User: The target is acylphosphatase from Bacillaceae: MKTIHLIVHGHVQGVGFRYFAQTAALSEKVSGWVKNKEDGTVEAVAQGTENQLQSFVHTLRSGNRYARVEEIKVREADQNQAYADFKIIR

The starting antibody Fv is: VH: QVQLVQSGAEVKKPGASVKVSCKASGYTFTHSLMNWVRQAPGQGLEWMGDIFILNGKPQYDKKFQGRVTMTRDTSISTAYMELSRLRSDDTAVYYCARQRYSLYSISFMDVWGQGTTVTVSS VL: DIQMTQSPSFLSASVGDRVTITCRASQGINKLLAWYQQKPEKAPKRLIYAASSLQSGVPSRFSGSGSGTEFTLTISSLQPEDFATYYCQQGFYRSYTFGQGTKLEIK

A model of the two together, with the target as the first chain:
Amino acid sequence: MKTIHLIVHGHVQGVGFRYFAQTAALSEKVSGWVKNKEDGTVEAVAQGTENQLQSFVHTLRSGNRYARVEEIKVREADQNQAYADFKIIR
Amino acid sequence: QVQLVQSGAEVKKPGASVKVSCKASGYTFTHSLMNWVRQAPGQGLEWMGDIFILNGKPQYDKKFQGRVTMTRDTSISTAYMELSRLRSDDTAVYYCARQRYSLYSISFMDVWGQGTTVTVSS
Amino acid sequence: DIQMTQSPSFLSASVGDRVTITCRASQGINKLLAWYQQKPEKAPKRLIYAASSLQSGVPSRFSGSGSGTEFTLTISSLQPEDFATYYCQQGFYRSYTFGQGTKLEIK
């Protein structure tokens, strides 16, 4: 079980990206959260196995129909919290 | 040592399909993407698409969407590219190229297969 | 799609010369550019990744630089085995696109 922190750069706000991320997390059995930042990026925390996280991040890098993901900055997070679901945060 | 070995040359008629294989060895096959790149005679390199080996999900360049299918068989460490409804301008050398997957950084194609010549002629 | 334009398309130089090949992207790609060498009837070989990182086993006479839209590949002292076609490739956004190539001939 691993926790990662993500900053998603690109045309990623106002295009359904947070819902796309939540859907991808459900499909890959990844928990955590996602939110829009004031600087135009999307921030997320994701928790799962190494393979689940690899699939999740690959899905996000591919983008959806309207979002264009230019870069995802990923860091391993030193988290001691377990997440039960994957929430969109305002 | 990392190695990609492709299937042999193919001669096809217009309207047919071709399926090229790419057998990987010397690395963890599932921790990678496999890219397919073609090169027409005397021309430059053209990216066709990739497949994430772990989950089998492909992404295609729009030029080939609807004619190309990329698959893999993890039990024999082999990736496949099938191109249908061939026409004469599909004559090219087709390469597979490994891209290592990293959660933390951008990666590029690092190891290439030897190429598979596909000739489409009447 | 991001257009990649190489210059020159053709270059002739002597053994020992310093050679520079330029690649321009139609939009910013940060440092997400690779350089490949291709000899006749052979698969491409990666020389440089991430604009400036030298691939293991590639001679130190090869170097890369640039970011944003302008990138260069430099061979500091040309050797007979460097006769080849060179391609840049952006890794910023799919579809990944290549420059049209620079054919380097040794006098």

Model: All structures and binding effects here are computed estimates, and none has been tested experimentally.

User: Numbering each chain sequentially, would heavy F52T disrupt binding?

Model: Yes, it is predicted to weaken binding. In CDR-H2, heavy F52 rests against Q54 and H58 on a target helix. The mutant has no reliable placement on the target, possibly because threonine is too small to replace the ring.

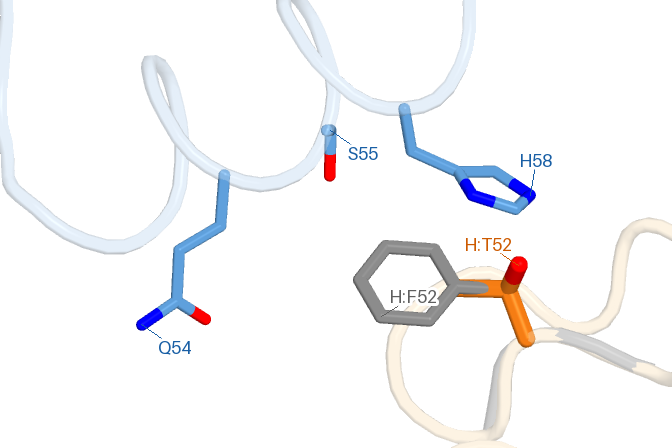
Heavy F52T overlaid on the earlier pose near target Q54 and H58, with the old side chain gray, the new one orange and target residues blue. Each close-up shows one of several predicted models, with close polar atoms joined by dashes; some don't hold up in repeat predictions, and the text doesn't count them.

User: What does heavy L103I do to the strength of the complex?

Model: It strengthens the modeled complex, making this mutant the current lead. Leucine at this CDR-H3 position touches target Q54 and V57, while its backbone hydrogen-bonds to target R61. Isoleucine keeps all that and also reaches target strand residues I4 and V74. Branching nearer the backbone seems to suit this hydrophobic patch.

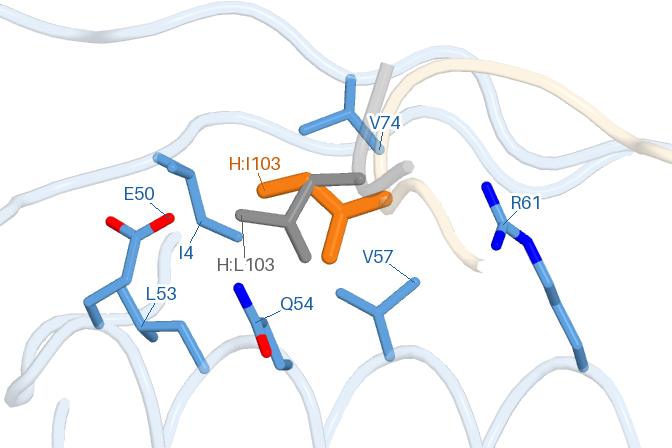
Heavy L103I with target I4, Q54, V57, R61 and V74.

User: Is heavy F52Q a poorer binder than the current lead?

Model: Yes, a far poorer one by prediction, with no dependable binding geometry. Flexible, polar glutamine probably cannot supply the flat surface that phenylalanine offers target Q54 and H58.

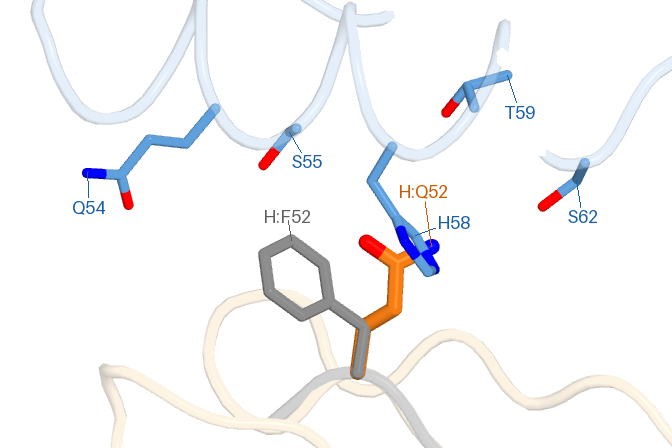
Heavy F52Q overlaid on the earlier pose near target Q54, S55 and H58.

User: Would heavy H31K disrupt binding?

Model: No, it enhances predicted binding and joins the current lead. The CDR-H1 histidine only grazes target Q54, and lysine makes no lasting contact, so the contacts leave this gain unexplained.

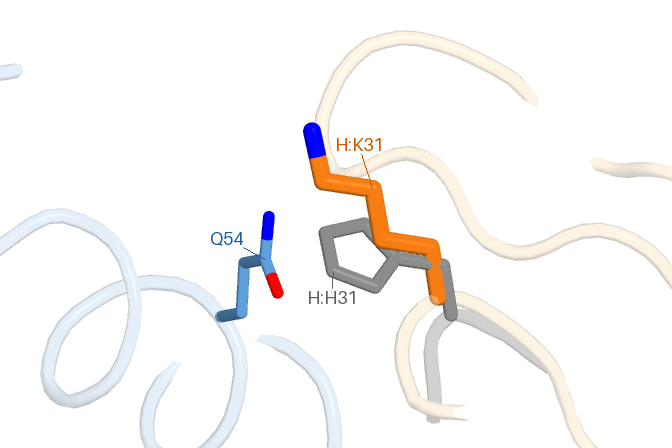
Heavy H31K with target Q54.

User: How does heavy Y101I affect the strength of the complex?

Model: It is expected to weaken it greatly. The CDR-H3 tyrosine lies against target Q54 and H58 and hydrogen-bonds to their backbone. With isoleucine the binding mode becomes uncertain, suggesting that hydrophobicity without a ring is insufficient.

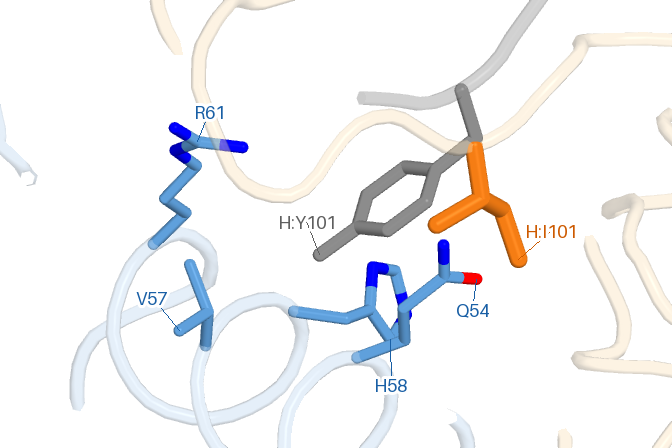
Heavy Y101I with target Q54, V57, H58 and R61.

User: Is heavy Y104T a poorer binder than the current lead?

Model: Yes, its computed binding is much poorer. Heavy Y104, in CDR-H3, leans on target V74. Threonine may be too short to cover that strand, and the mutant finds no convincing fit.

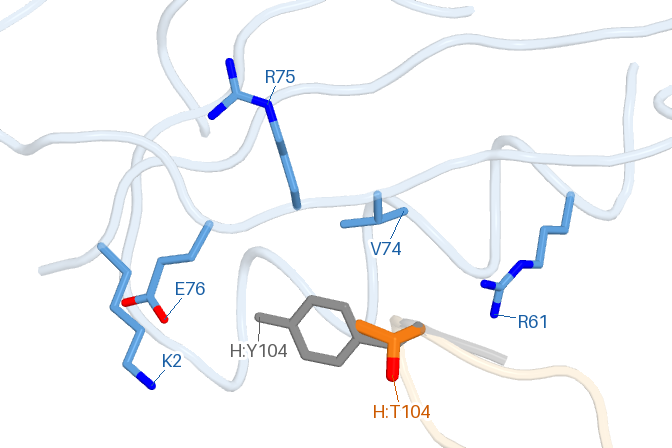
Heavy Y104T with target K2, V74 and R75.

User: Would heavy I103L disrupt binding?

Model: Yes, predicted binding drops sharply. Returning to leucine preserves the contacts with target Q54, V57 and R61 but gives up I4 and V74. This supports the idea that isoleucine's advantage lies in bridging helix and strands.

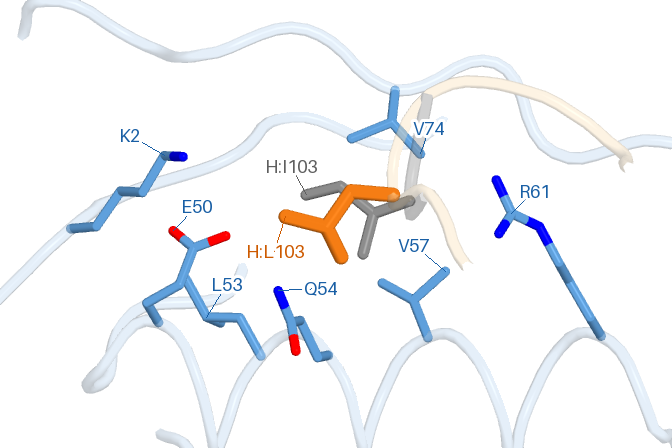
Heavy I103L with target Q54, V57, R61 and V74.

User: What does heavy L33D do to the strength of the complex?

Model: It weakens the modeled complex severely. Heavy L33, in CDR-H1, contacts target H58, whereas the mutant cannot be placed with confidence. Partly burying aspartate's charge where leucine sits is probably costly.

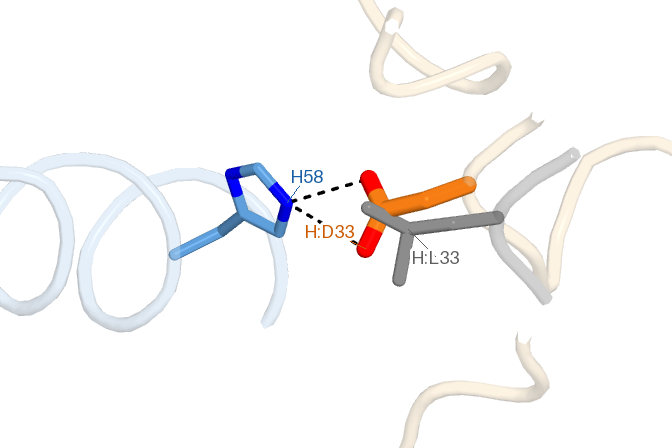
Heavy L33D with target H58.

User: Does heavy Y104M bind more poorly than the current lead?

Model: Yes, far more poorly in the prediction. Methionine touches target V74 just as tyrosine does, so the contacts alone do not explain the loss. A broad, rigid ring may cover that surface better than a flexible chain.

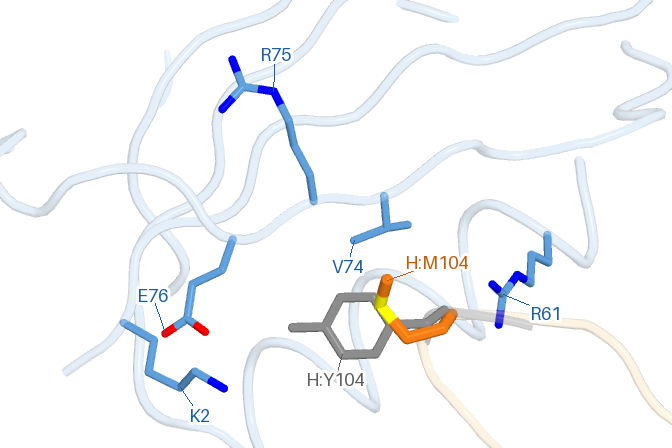
Heavy Y104M with target K2, V74 and R75.

User: Would heavy N55Y disrupt binding?

Model: Yes, a major disruption is predicted. Heavy N55, in CDR-H2, only brushes target E28 and S55. Tyrosine leaves the complex without a well-defined arrangement, perhaps because the loop cannot accommodate its bulk.

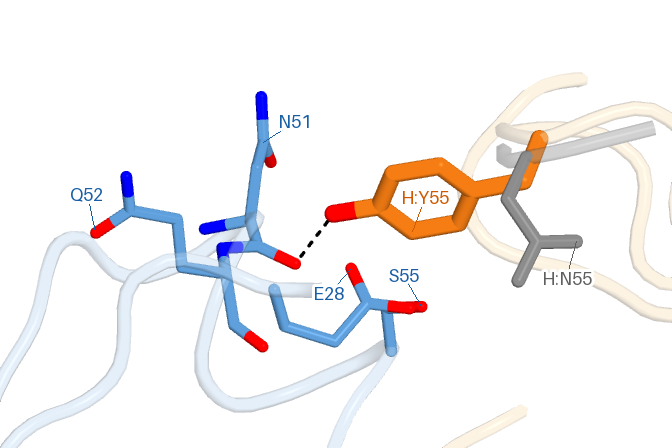
Heavy N55Y with target E28, N51, Q52 and S55.

User: What does heavy Y101F do to the strength of the complex?

Model: It is predicted to strengthen it, and the substitution is kept. Removing the hydroxyl sacrifices hydrogen bonding to the backbone of target Q54 and H58, but the ring still presses against both. Given the isoleucine result, the ring appears to be what matters, and the hydroxyl may not repay the cost of shedding water.

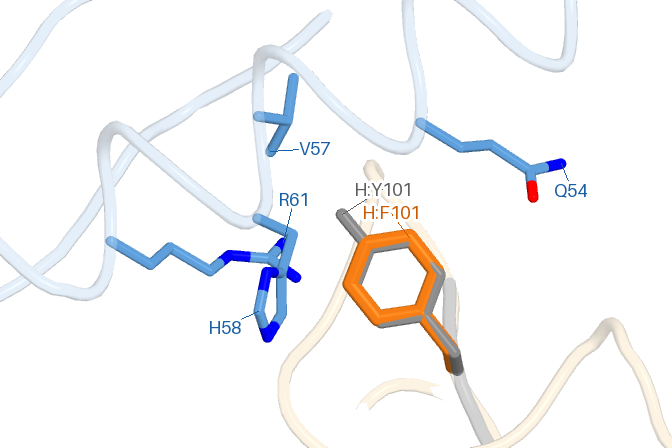
Heavy Y101F with target Q54, V57, H58 and R61.

User: Is heavy N55Q a poorer binder than the current lead?

Model: Yes, it is expected to be much poorer. Asparagine here just skims target S55 and H58. Glutamine touches and hydrogen-bonds to target S55, which heavy F52 now contacts too. These additions do not account for the decline, though a longer side chain might strain the loop.

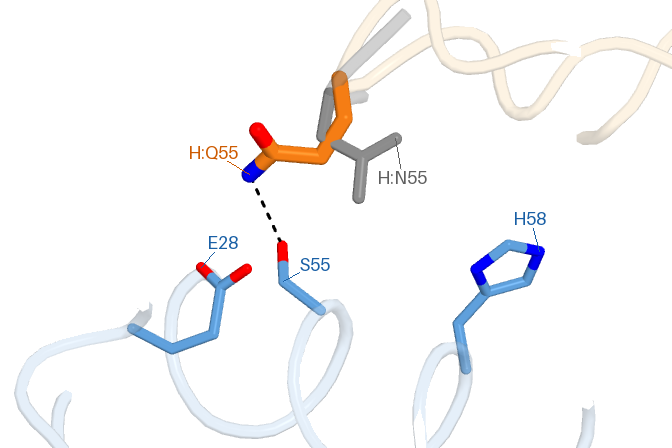
Heavy N55Q with target E28, S55 and H58.

User: Would heavy F52H together with heavy L54R disrupt binding?

Model: Yes, modeled binding suffers badly. In the current lead, heavy F52 meets target Q54 and H58, and its CDR-H2 neighbor L54 meets target N51. The more polar pair yields no trustworthy placement. Lost hydrophobic packing is a plausible cause, but neither substitution can be blamed individually.

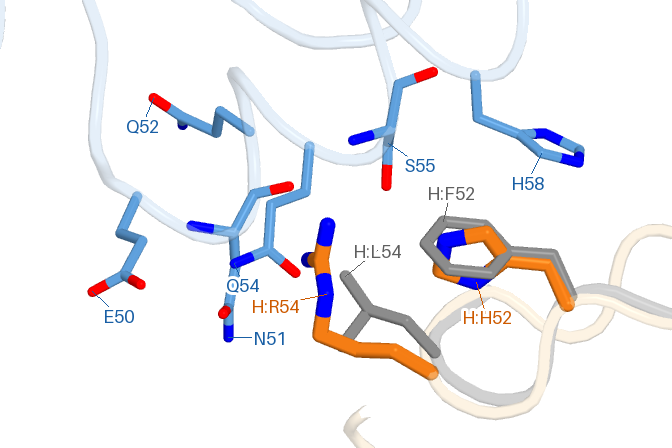
Heavy F52H and L54R overlaid on the earlier pose near target N51, Q54 and H58.

User: How does heavy Y104E change the strength of the complex?

Model: It greatly weakens the computed complex. Tyrosine now lies along target V74 and R75, while the mutant has no clear binding mode. Glutamate could in principle pair with the arginine, but like threonine and methionine it seems a poor replacement for the ring.

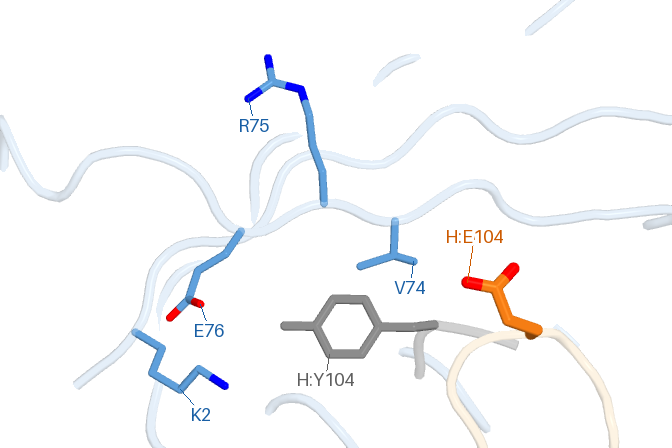
Heavy Y104E overlaid on the earlier pose near target K2, V74, R75 and E76.

User: Is the mutant with light L32K and light Y93F a poorer binder than the current lead?

Model: No, it is predicted to bind better, and both substitutions carry forward. In CDR-L1, leucine has no stable target contact, whereas lysine forms a salt bridge with target E71. In CDR-L3, phenylalanine keeps tyrosine's contact with target R68 and adds V69. Light R94 also gains a hydrogen bond to the backbone of target S62, while heavy Q59 loses its bond to that serine. Charge pairing and wider packing may both help, but their contributions cannot be separated.

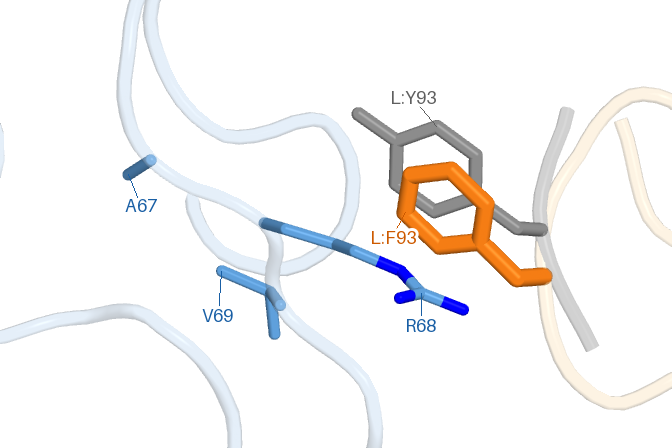
Light Y93F with target A67, R68 and V69.

User: Would heavy N55G with heavy I103T disrupt binding?

Model: Yes, predicted binding falls steeply, and no reliable complex emerges. Heavy N55 makes only glancing contact, while heavy I103 nestles against target I4, Q54, V57 and V74. Threonine offers less hydrophobic surface and glycine may loosen CDR-H2, so either or both could be responsible.

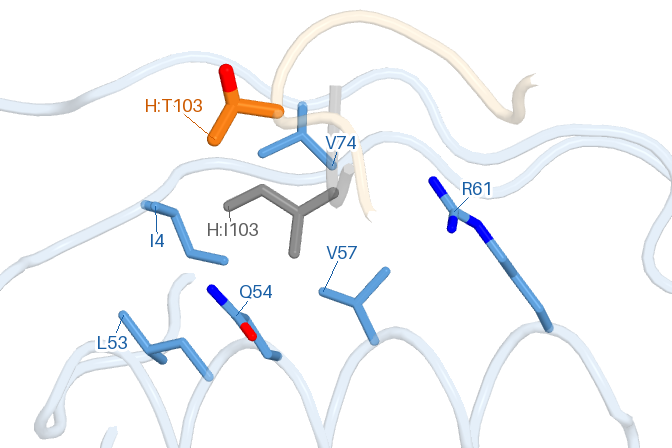
Heavy I103T overlaid on the earlier pose near target I4, Q54, V57 and V74.

User: Which design is best overall?

Model: The one with heavy H31K, Y101F and L103I plus light L32K and Y93F, which is predicted to bind far better than the start: VH: QVQLVQSGAEVKKPGASVKVSCKASGYTFTKSLMNWVRQAPGQGLEWMGDIFILNGKPQYDKKFQGRVTMTRDTSISTAYMELSRLRSDDTAVYYCARQRFSIYSISFMDVWGQGTTVTVSS VL: DIQMTQSPSFLSASVGDRVTITCRASQGINKKLAWYQQKPEKAPKRLIYAASSLQSGVPSRFSGSGSGTEFTLTISSLQPEDFATYYCQQGFFRSYTFGQGTKLEIK

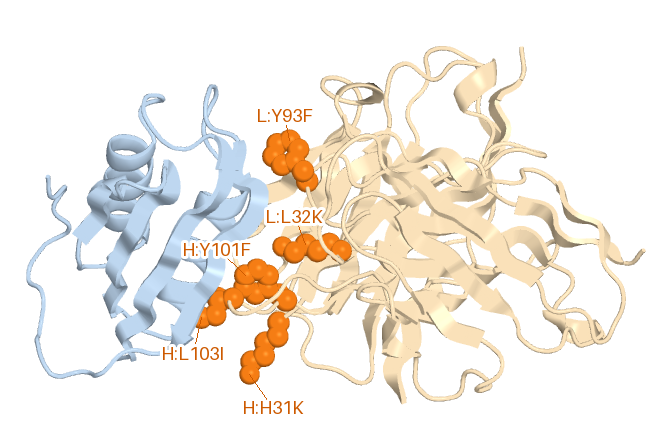
The whole final complex, with the target pale blue, the binder pale orange and side chains that differ from the start as orange spheres.

User: What does this target want from a binder?

Model: The predictions favor phenylalanines at heavy 52 and 101 against target Q54 and H58, with leucines retained at heavy 33 and 54. They favor isoleucine at heavy 103, reaching target I4, V57 and V74 while its backbone bonds to target R61, and tyrosine at heavy 104 over target V74 and R75. Lysine at light 32, facing target E71, and phenylalanine at light 93, beside target R68 and V69, are favored as a pair. Lysine at heavy 31 helps without an evident contact.

They disfavor replacing the heavy-chain interface rings with nonaromatic side chains, putting aspartate at heavy 33, returning to leucine at heavy 103, and enlarging heavy N55, even when that adds a hydrogen bond.